Researcher: What is the target?

Modeller: It is an archaeal protein containing a CopG-type ribbon-helix-helix domain. The site is mostly helical, mixing charged and hydrophobic side chains.

Researcher: The target sequence is: MSEIKFIGARLGPETSKMLEDTAREEKIDKSTALKELIIFGRQKILEKRAVELYRDGRISTDKAAEMLSTTVTEVMRLFVSAGIKSEETLEEYSEGLKLLLKA

The starting nanobody, numbered sequentially along its chain, is: QVQLVESGGGLVQPGGSLRLSCAASGFGFGSAIMGWYRQAPGKQRELVARFITADDTTYADSVKGRFTISGDNAKNTVYLQMNSLKPEDTAVYYCNALRLIGYLSIERTHYWGQGTQVTVSS

Predicted complex (target, then binder):
Amino acid sequence: MSEIKFIGARLGPETSKMLEDTAREEKIDKSTALKELIIFGRQKILEKRAVELYRDGRISTDKAAEMLSTTVTEVMRLFVSAGIKSEETLEEYSEGLKLLLKA
Amino acid sequence: QVQLVESGGGLVQPGGSLRLSCAASGFGFGSAIMGWYRQAPGKQRELVARFITADDTTYADSVKGRFTISGDNAKNTVYLQMNSLKPEDTAVYYCNALRLIGYLSIERTHYWGQGTQVTVSS
């Protein structure tokens, strides 16, 4: 079973302002804002890692979706936005172009 | 296509219970911070509950101890169990997903459902 843990940190003025701004913008307390920033920060690190591993041929799109807790379709869109061109992403590029041309 | 569909609202007597459901599609809800908000007539929309992870959920003070937010990964669905309902809980309840969109982007984007009405009256 996991335990709830307390971790404290002293923050400088700029870091403290970032946290306070996030809390104000989202209308949440600072503790909640910190948790959300941690989750999203970690998510972006994992997205970069998944893109890098996929470019190197080390993981599949299914594994990337597992890593990122999302769908293969969303992973394919992520890879397209990162500039990856593969057989697996070609349909997603095609669908994006069709949407732009309809506009 | 991101879509959030709420259900489970209705008319209930004070002291009663309701369970709201929010079915998410177009993304895995585990990649978002999910939440429930509510808006009564003439008032601003306010946060009710936030699902950050299964182990980290938060609640507005007015609903603590009465409402519970939870998730079912297999159904990609978030729930709000509302117990001991009071007339002041009457509102339209909205599901919300907070996501970061795009590779290396840190822009936060809120997605909203259409809402489900909860009415608590005798």
């Amino acid at each position: 079973m996991s335990e709830i843990k307390f971790i404290g940190a002293r923050l400088g003025p700029e870091t403290s302002k970032m946290l306070e701004d996030t809390a104000r913008e989202e209308k949440i307390d600072k503790s909640t804002a910190l948790k959300e920033l941690i989750i999203f920060g970690r998510q972006k690190i994992l997205e970069k890692r998944a893109v890098e591993l996929y470019r190197d041929g080390r993981i599949s799109t299914d594994k990337a979706a597992e890593m990122l807790s999302t769908t293969v379709t969303e992973v394919m869109r992520l890879f397209v936005s990162a500039g990856i061109k593969s057989e697996e992403t070609l349909e997603e590029y095609s669908e994006g172009l069709k949407l732009l041309l309809k506009a | 296509q991101v879509q959030l569909v709420e259900s489970g609202g209705g008319l209930v007597q004070p002291g009663g219970s309701l369970r709201l459901s929010c079915a998410a599609s177009g993304f895995g809800f585990g990649s978002a911070i999910m939440g429930w908000y509510r808006q009564a007539p003439g008032k601003q929309r306010e946060l009710v509950a936030r699902f950050i992870t299964a182990d980290d959920t938060t609640y507005a003070d007015s609903v603590k101890g009465r409402f519970t937010i939870s998730g079912d990964n297999a159904k990609n669905t978030v729930y709000l169990q509302m117990n001991s309902l009071k007339p002041e809980d009457t509102a339209v309840y909205y599901c919300n997903a907070l996501r970061l969109i795009g590779y290396l982007s840190i822009e936060r984007t809120h997605y909203w459902g259409q809402g489900t009405q909860v009415t608590v009256s005798s």

What are the comparisons based on?

Modeller: Structures and binding changes alike are computed predictions, not measurements. Each variant is built from the running best and compared with it. Swaps are always in the binder, and the residues they touch are the target's.

Researcher: What about asparagine in place of Leu100, in CDR3?

Modeller: Leu100 rests against the target's Phe40 and Lys44. Predicted affinity falls. The variant has no reliable pose, so lost hydrophobic contact is only a possible cause.

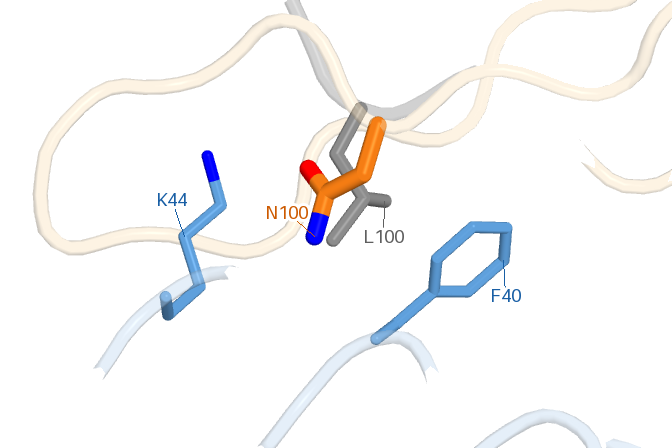
Asparagine replacing Leu100 near Phe40 and Lys44, with the old side chain gray, the new one orange and target residues blue. These views use one predicted model apiece and draw its polar contacts as dashes; the discussion ignores those that don't recur across predictions.

Researcher: And leucine in place of Ile52, in CDR2?

Modeller: Ile52 lies against Lys35 and Glu36. The variant scores level with the running best. Leucine also reaches Thr32 and Ile39, but the binder's Arg50 loses Glu26 and Ile28, perhaps cancelling the gain.

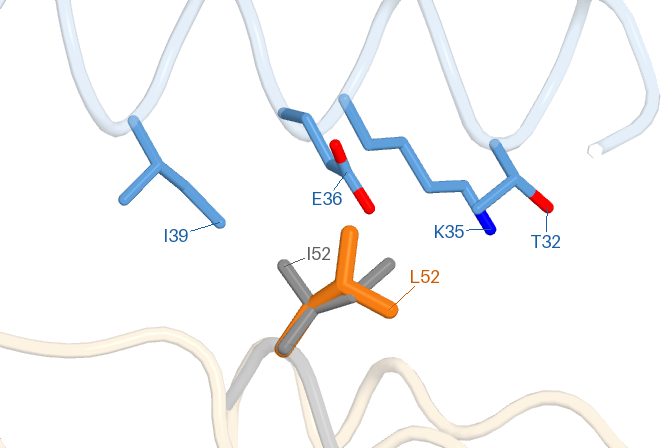
Leucine replacing Ile52, with Thr32, Lys35, Glu36 and Ile39.

Researcher: Suppose leucine replaces Ile33, threonine Ile52, tyrosine Asp56 and asparagine Gly102?

Modeller: Ile33 touches Glu36 and Phe40, Ile52 and Asp56 meet Lys35, and Gly102's backbone hydrogen-bonds to Lys44. The set is expected to hurt. Its placement is uncertain, though removing Asp56's salt bridge could contribute.

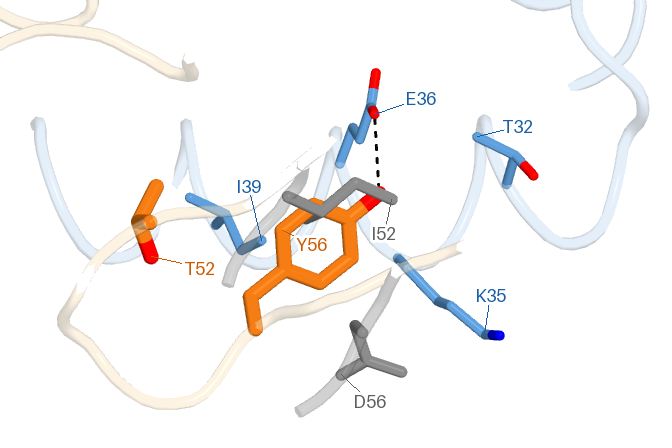
Tyrosine at 56 and threonine at 52, near Lys35 and Glu36.

Researcher: How does arginine in place of Leu98 fare?

Modeller: Leu98 leans on Phe40. Predicted affinity falls sharply, and no dependable pose emerges. A long, charged side chain may be hard to accommodate against that ring.

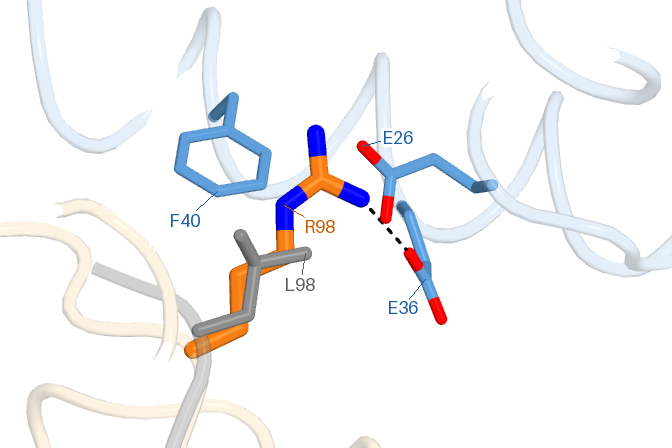
Arginine replacing Leu98, with Glu26, Glu36 and Phe40.

Researcher: What about histidines in place of Gly26 and Arg99, with serine for Phe27?

Modeller: All three meet Glu74: Gly26 faintly, Phe27 by packing, Arg99 through a salt bridge. The variant is predicted to bind worse. Its pose is unresolved, but weaker contact with Glu74 is plausible.

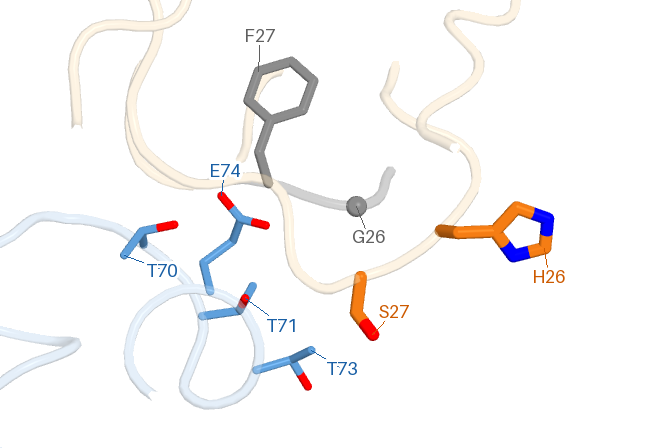
Serine at 27 and histidine at 26, laid onto the earlier pose near Thr70 and Glu74.

Researcher: And aspartate in place of Thr53, arginine for Gly102 and isoleucine for Tyr103?

Modeller: Thr53 touches Ile39 and Gly102 bonds to Lys44, while Tyr103 nestles among Lys48, Val51, Leu78, Ser81 and Ala82. This scores far below the running best, without a trustworthy pose. Isoleucine may underfill that pocket, though no swap is isolated.

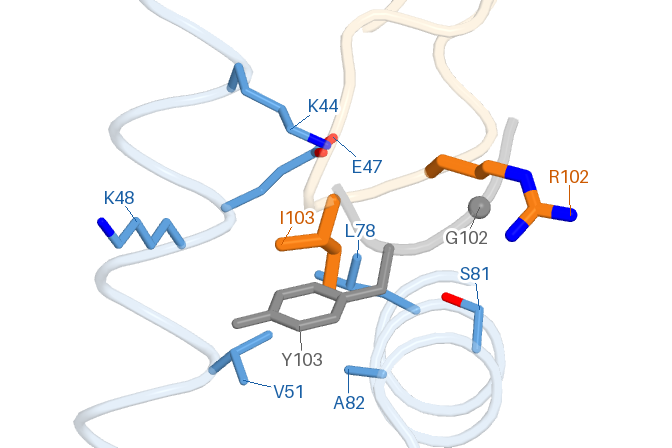
Isoleucine at 103 and arginine at 102, near Lys44, Val51 and Leu78.

Researcher: What if leucine replaces Ile52, asparagine Leu100, proline Ile101 and phenylalanine Ile106?

Modeller: Ile52 meets Lys35 and Glu36, and Leu100 meets Phe40 and Lys44; the other two have no steady partner. Predicted affinity rises, making this the running best. Leu52 adds Thr32 and Ile39. Asn100 keeps leucine's partners and bonds to Lys44 through its backbone, while Phe106 lies against that lysine and Pro101 grazes it. Alone, Leu52 is neutral and Asn100 unfavorable, so the benefit may come from the loop's combined fit around Lys44.

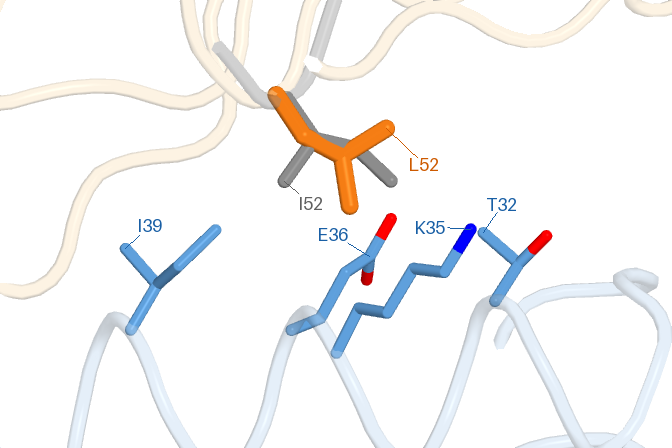
Leucine replacing Ile52, beside Thr32, Lys35, Glu36 and Ile39.

Researcher: How about tyrosine in place of Gly30, with arginines for Ser31 and Tyr103?

Modeller: Gly30 brushes Ser69, Ser31's backbone bonds to Gln43 and Ser69, and Tyr103 fills its pocket. Predicted affinity is much lower, with no credible pose. A positive charge may suit the pocket poorly, but the CDR1 swaps could also matter.

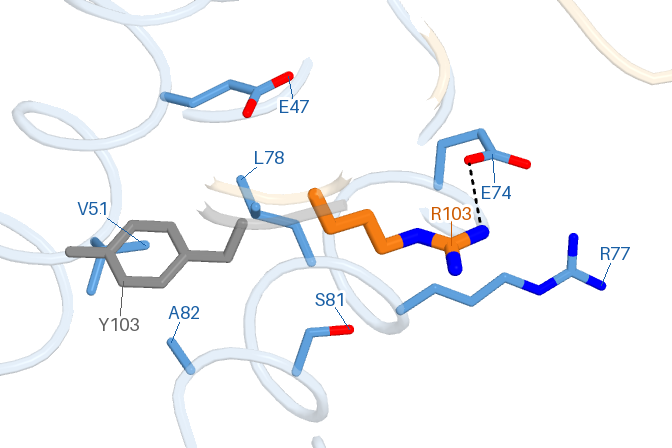
Arginine replacing Tyr103, near Val51, Leu78 and Ser81.

Researcher: And proline in place of Gly26, leucine for Phe27, tyrosine for Ser31 and threonine for Ile33?

Modeller: Gly26 and Phe27 skim Glu74, Ser31 bonds to Gln43 and Ser69, and Ile33 touches Glu36 and Phe40. These are expected to hurt badly. Without a settled pose, distortion of CDR1 is only a guess.

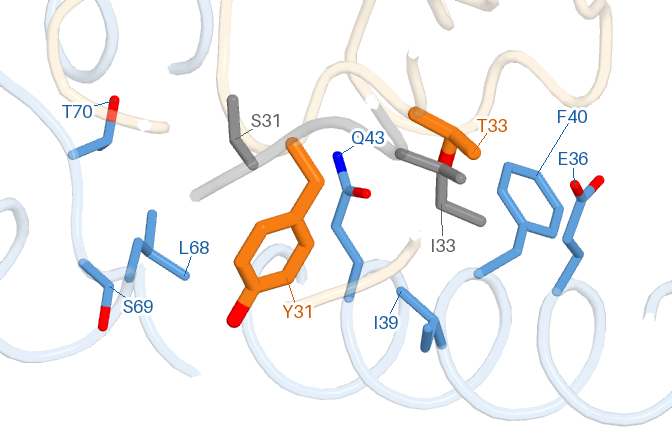
Tyrosine at 31 and threonine at 33, near Glu36, Phe40 and Gln43.

Researcher: What does tryptophan in place of Ser31 do?

Modeller: Ser31 makes those backbone bonds to Gln43 and Ser69. Predicted affinity is essentially unchanged. Tryptophan covers Ile39, Arg42, Gln43 and Leu46 and bonds to Leu68's backbone. Serine's bonds disappear, as does binder Gly28's bond to Thr70, suggesting an even trade.

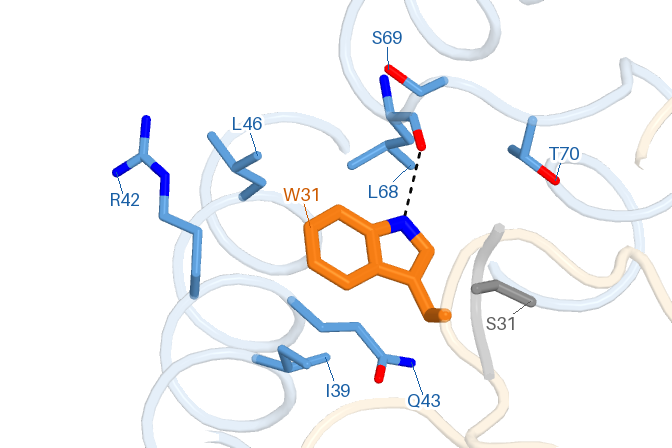
Tryptophan replacing Ser31, with Ile39, Arg42, Gln43, Leu46 and Leu68.

Researcher: And lysine in place of Arg50?

Modeller: Arg50 forms a salt bridge with Glu36. The variant is predicted to bind better and becomes the running best. Lysine keeps the bridge, while the binder's Gly26, Ile33 and Thr58 gain contacts with Arg77, Ile39 and Thr32 respectively. The slimmer charged group may let the binder settle more closely.

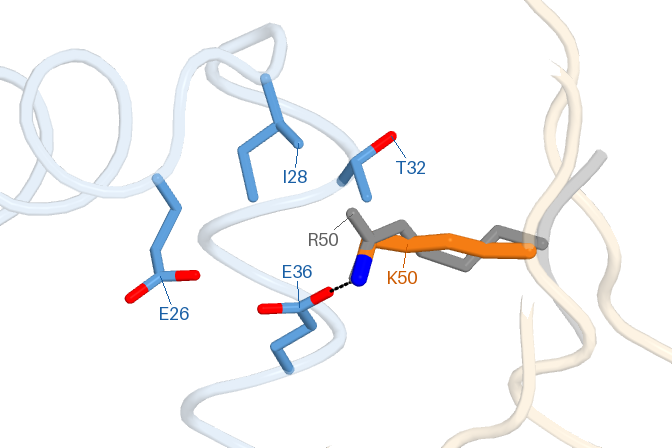
Lysine replacing Arg50, near Thr32 and Glu36.

Researcher: Suppose leucines replace Arg99 and Pro101, threonine Asn100 and lysine Gly102?

Modeller: Arg99 pairs with Glu74, and the others meet Lys44, Asn100 also touching Phe40. This scores below the running best. The Glu74 bridge goes, and Thr100 loses both Phe40 and the bond to Lys44; either change could contribute. Lys102 retains glycine's backbone bond.

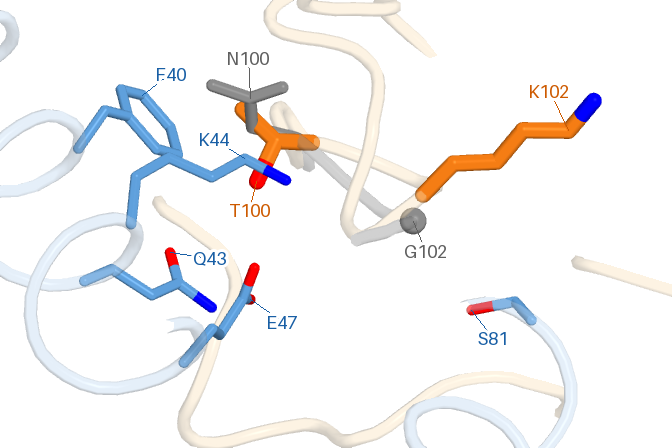
Threonine at 100 and lysine at 102, near Phe40 and Lys44.

Researcher: What about valines in place of Gly26 and Thr109, with isoleucine for Phe29?

Modeller: Only Gly26 has a steady contact, a backbone bond to Arg77. Predicted affinity is higher, so all three carry forward. Val26 bonds to Thr71 instead, the other two still lack steady partners, and some contacts elsewhere vanish. The contacts don't explain the gain.

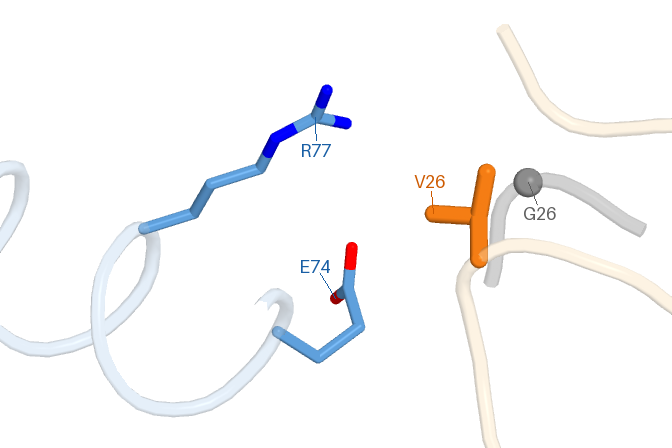
Valine replacing Gly26, with Glu74 and Arg77.

Researcher: And proline in place of Ile33, valine for Tyr103 and phenylalanine for Arg108?

Modeller: Ile33 touches Glu36 and Phe40, Tyr103 occupies its pocket, and Arg108 bridges Glu26 and Glu36. Predicted affinity falls steeply. Val103 reaches only Leu78 and Ser81, Pro33 and Phe108 only Phe40, and Arg99 loses Glu74. Lost packing and charge pairing probably add up.

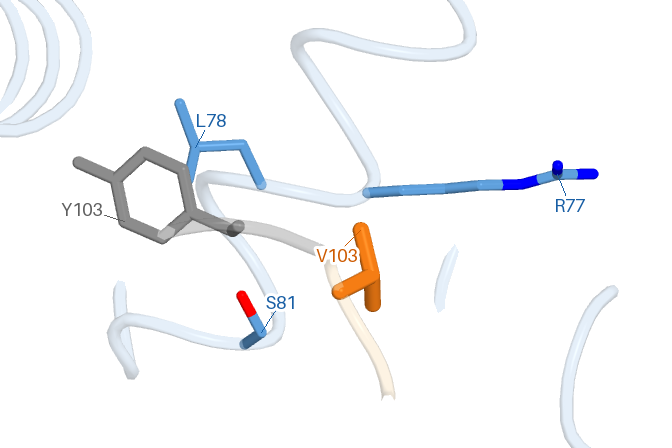
Valine replacing Tyr103 near Arg77, Leu78 and Ser81, with the old binder laid onto the new pose.

Researcher: What if valine replaces Ile33, glutamate Asp56, proline Gly102 and leucine Tyr103?

Modeller: Ile33 meets Glu36 and Phe40, Asp56 pairs with Lys35, Gly102 bonds to Lys44, and Tyr103 sits in its pocket. The variant is predicted to bind far worse. Val33 and Glu56 keep their partners, but Pro102 shifts to Glu47, Glu74 and Leu78, and Leu103 only grazes Arg77 and Ser81. That points toward a displaced CDR3.

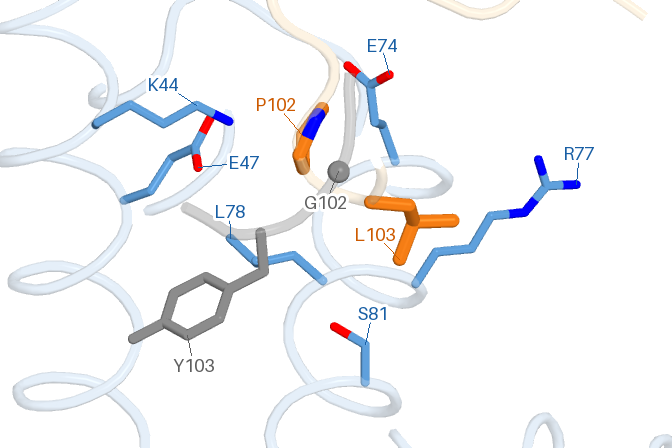
Leucine at 103 and proline at 102 near Glu47 and Leu78, with the old binder laid onto the new pose.

Researcher: How about serine in place of Leu98?

Modeller: Leu98 rests against Phe40. Predicted affinity holds steady, so Leu98 stays. Serine hardly reaches the ring, but the binder's Arg108 now touches it, perhaps compensating. This position seems to tolerate a small side chain better than arginine.

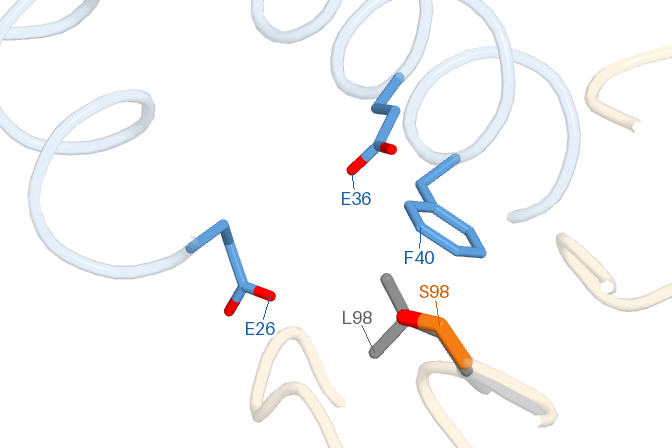
Serine replacing Leu98, with Glu26, Glu36 and Phe40.

Researcher: And tryptophan in place of Tyr103?

Modeller: Tyr103 contacts Lys48, Val51, Leu78, Ser81 and Ala82, with a backbone bond to Ser81. The variant scores about even with the running best. Tryptophan keeps the packing without that bond, suggesting that a broad aromatic surface is what counts.

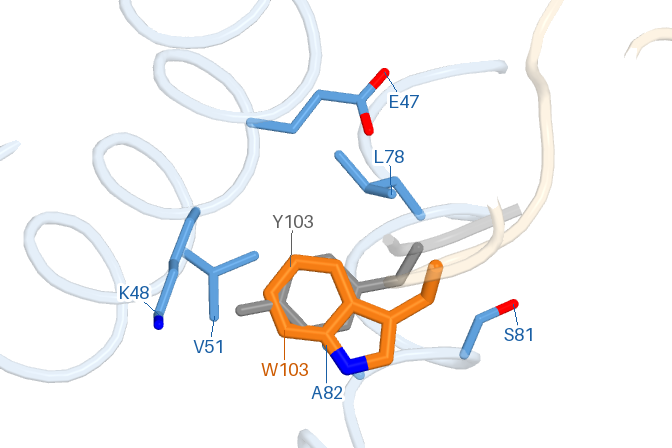
Tryptophan replacing Tyr103, among Lys48, Val51, Leu78, Ser81 and Ala82.

Researcher: What about lysines in place of Ile33 and Arg108, with histidine for Gly102?

Modeller: Ile33 touches Glu36 and Phe40, Arg108 bridges Glu26 and Glu36, and Gly102 bonds to Lys44. Together the swaps are expected to hurt greatly. The pose is unreliable, though charge at 33 might sit badly against Phe40.

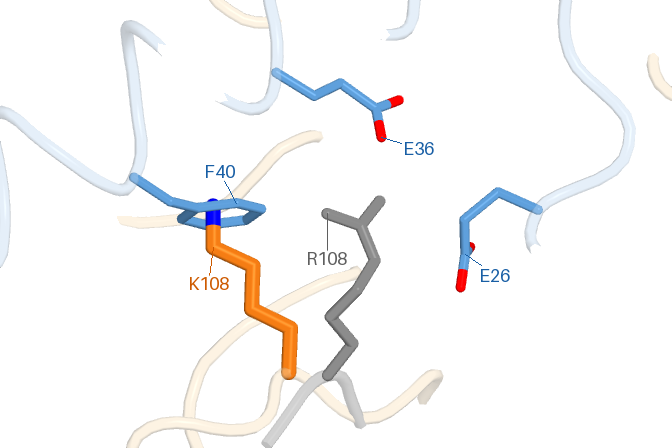
Lysine replacing Arg108, laid onto the earlier pose near Glu26, Glu36 and Phe40.

Researcher: And glutamate in place of Tyr103?

Modeller: Tyr103 spans the pocket from Lys48 to Ala82. Predicted affinity is far lower. Glutamate touches only Ser81, and its charge probably makes a poor neighbor for Val51 and Leu78.

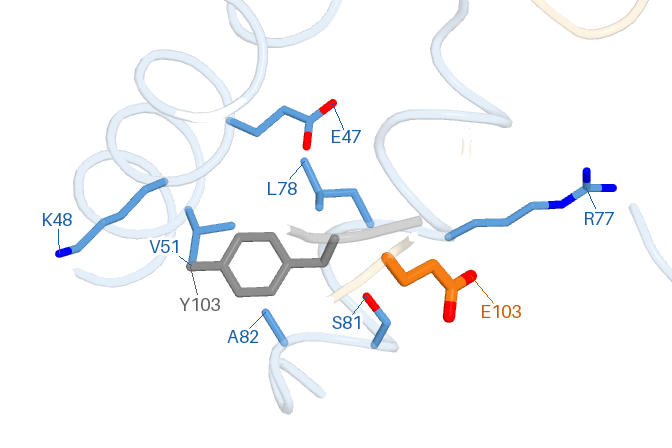
Glutamate replacing Tyr103, near Val51, Leu78 and Ser81.

Researcher: Which design is best overall?

Modeller: It carries Val26, Ile29, Lys50, Leu52, Asn100, Pro101, Phe106 and Val109. It is predicted to bind far better than the start, with moderate confidence in the interface.

Its sequence is: QVQLVESGGGLVQPGGSLRLSCAASVFGIGSAIMGWYRQAPGKQRELVAKFLTADDTTYADSVKGRFTISGDNAKNTVYLQMNSLKPEDTAVYYCNALRNPGYLSFERVHYWGQGTQVTVSS

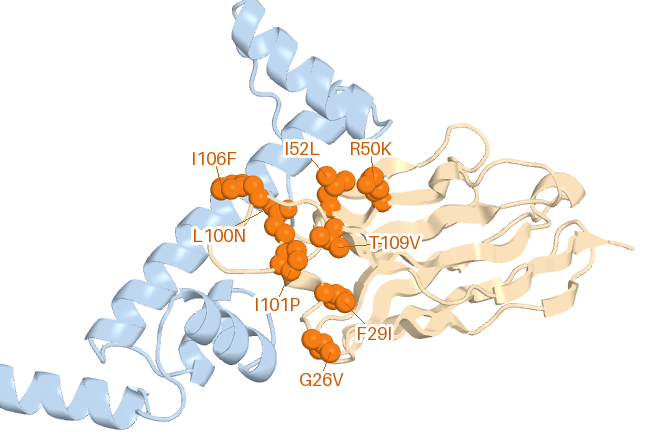
The final complex, with the target pale blue, the binder pale orange and side chains that differ from the start as orange spheres.

Researcher: So what does this target want from a binder?

Modeller: The predictions favor a large aromatic at binder position 103, against the target's Val51 and Leu78. They favor CDR3 wrapping Lys44, with backbone bonds from Asn100, Gly102 and Ser105 and Phe106 alongside, and hydrophobic contact from Ile33 to Phe40. Complementary charges complete the interface: Lys50 with Glu36, Asp56 with Lys35, Arg99 with Glu74, and Arg108 with Glu26 and Glu36. Positions 31 and 52 have some latitude.

They disfavor glutamate at 103 and arginine at 98. Smaller aliphatic residues at 103, replacing Gly102 and removing salt bridges also look risky, though that evidence comes only from combined swaps.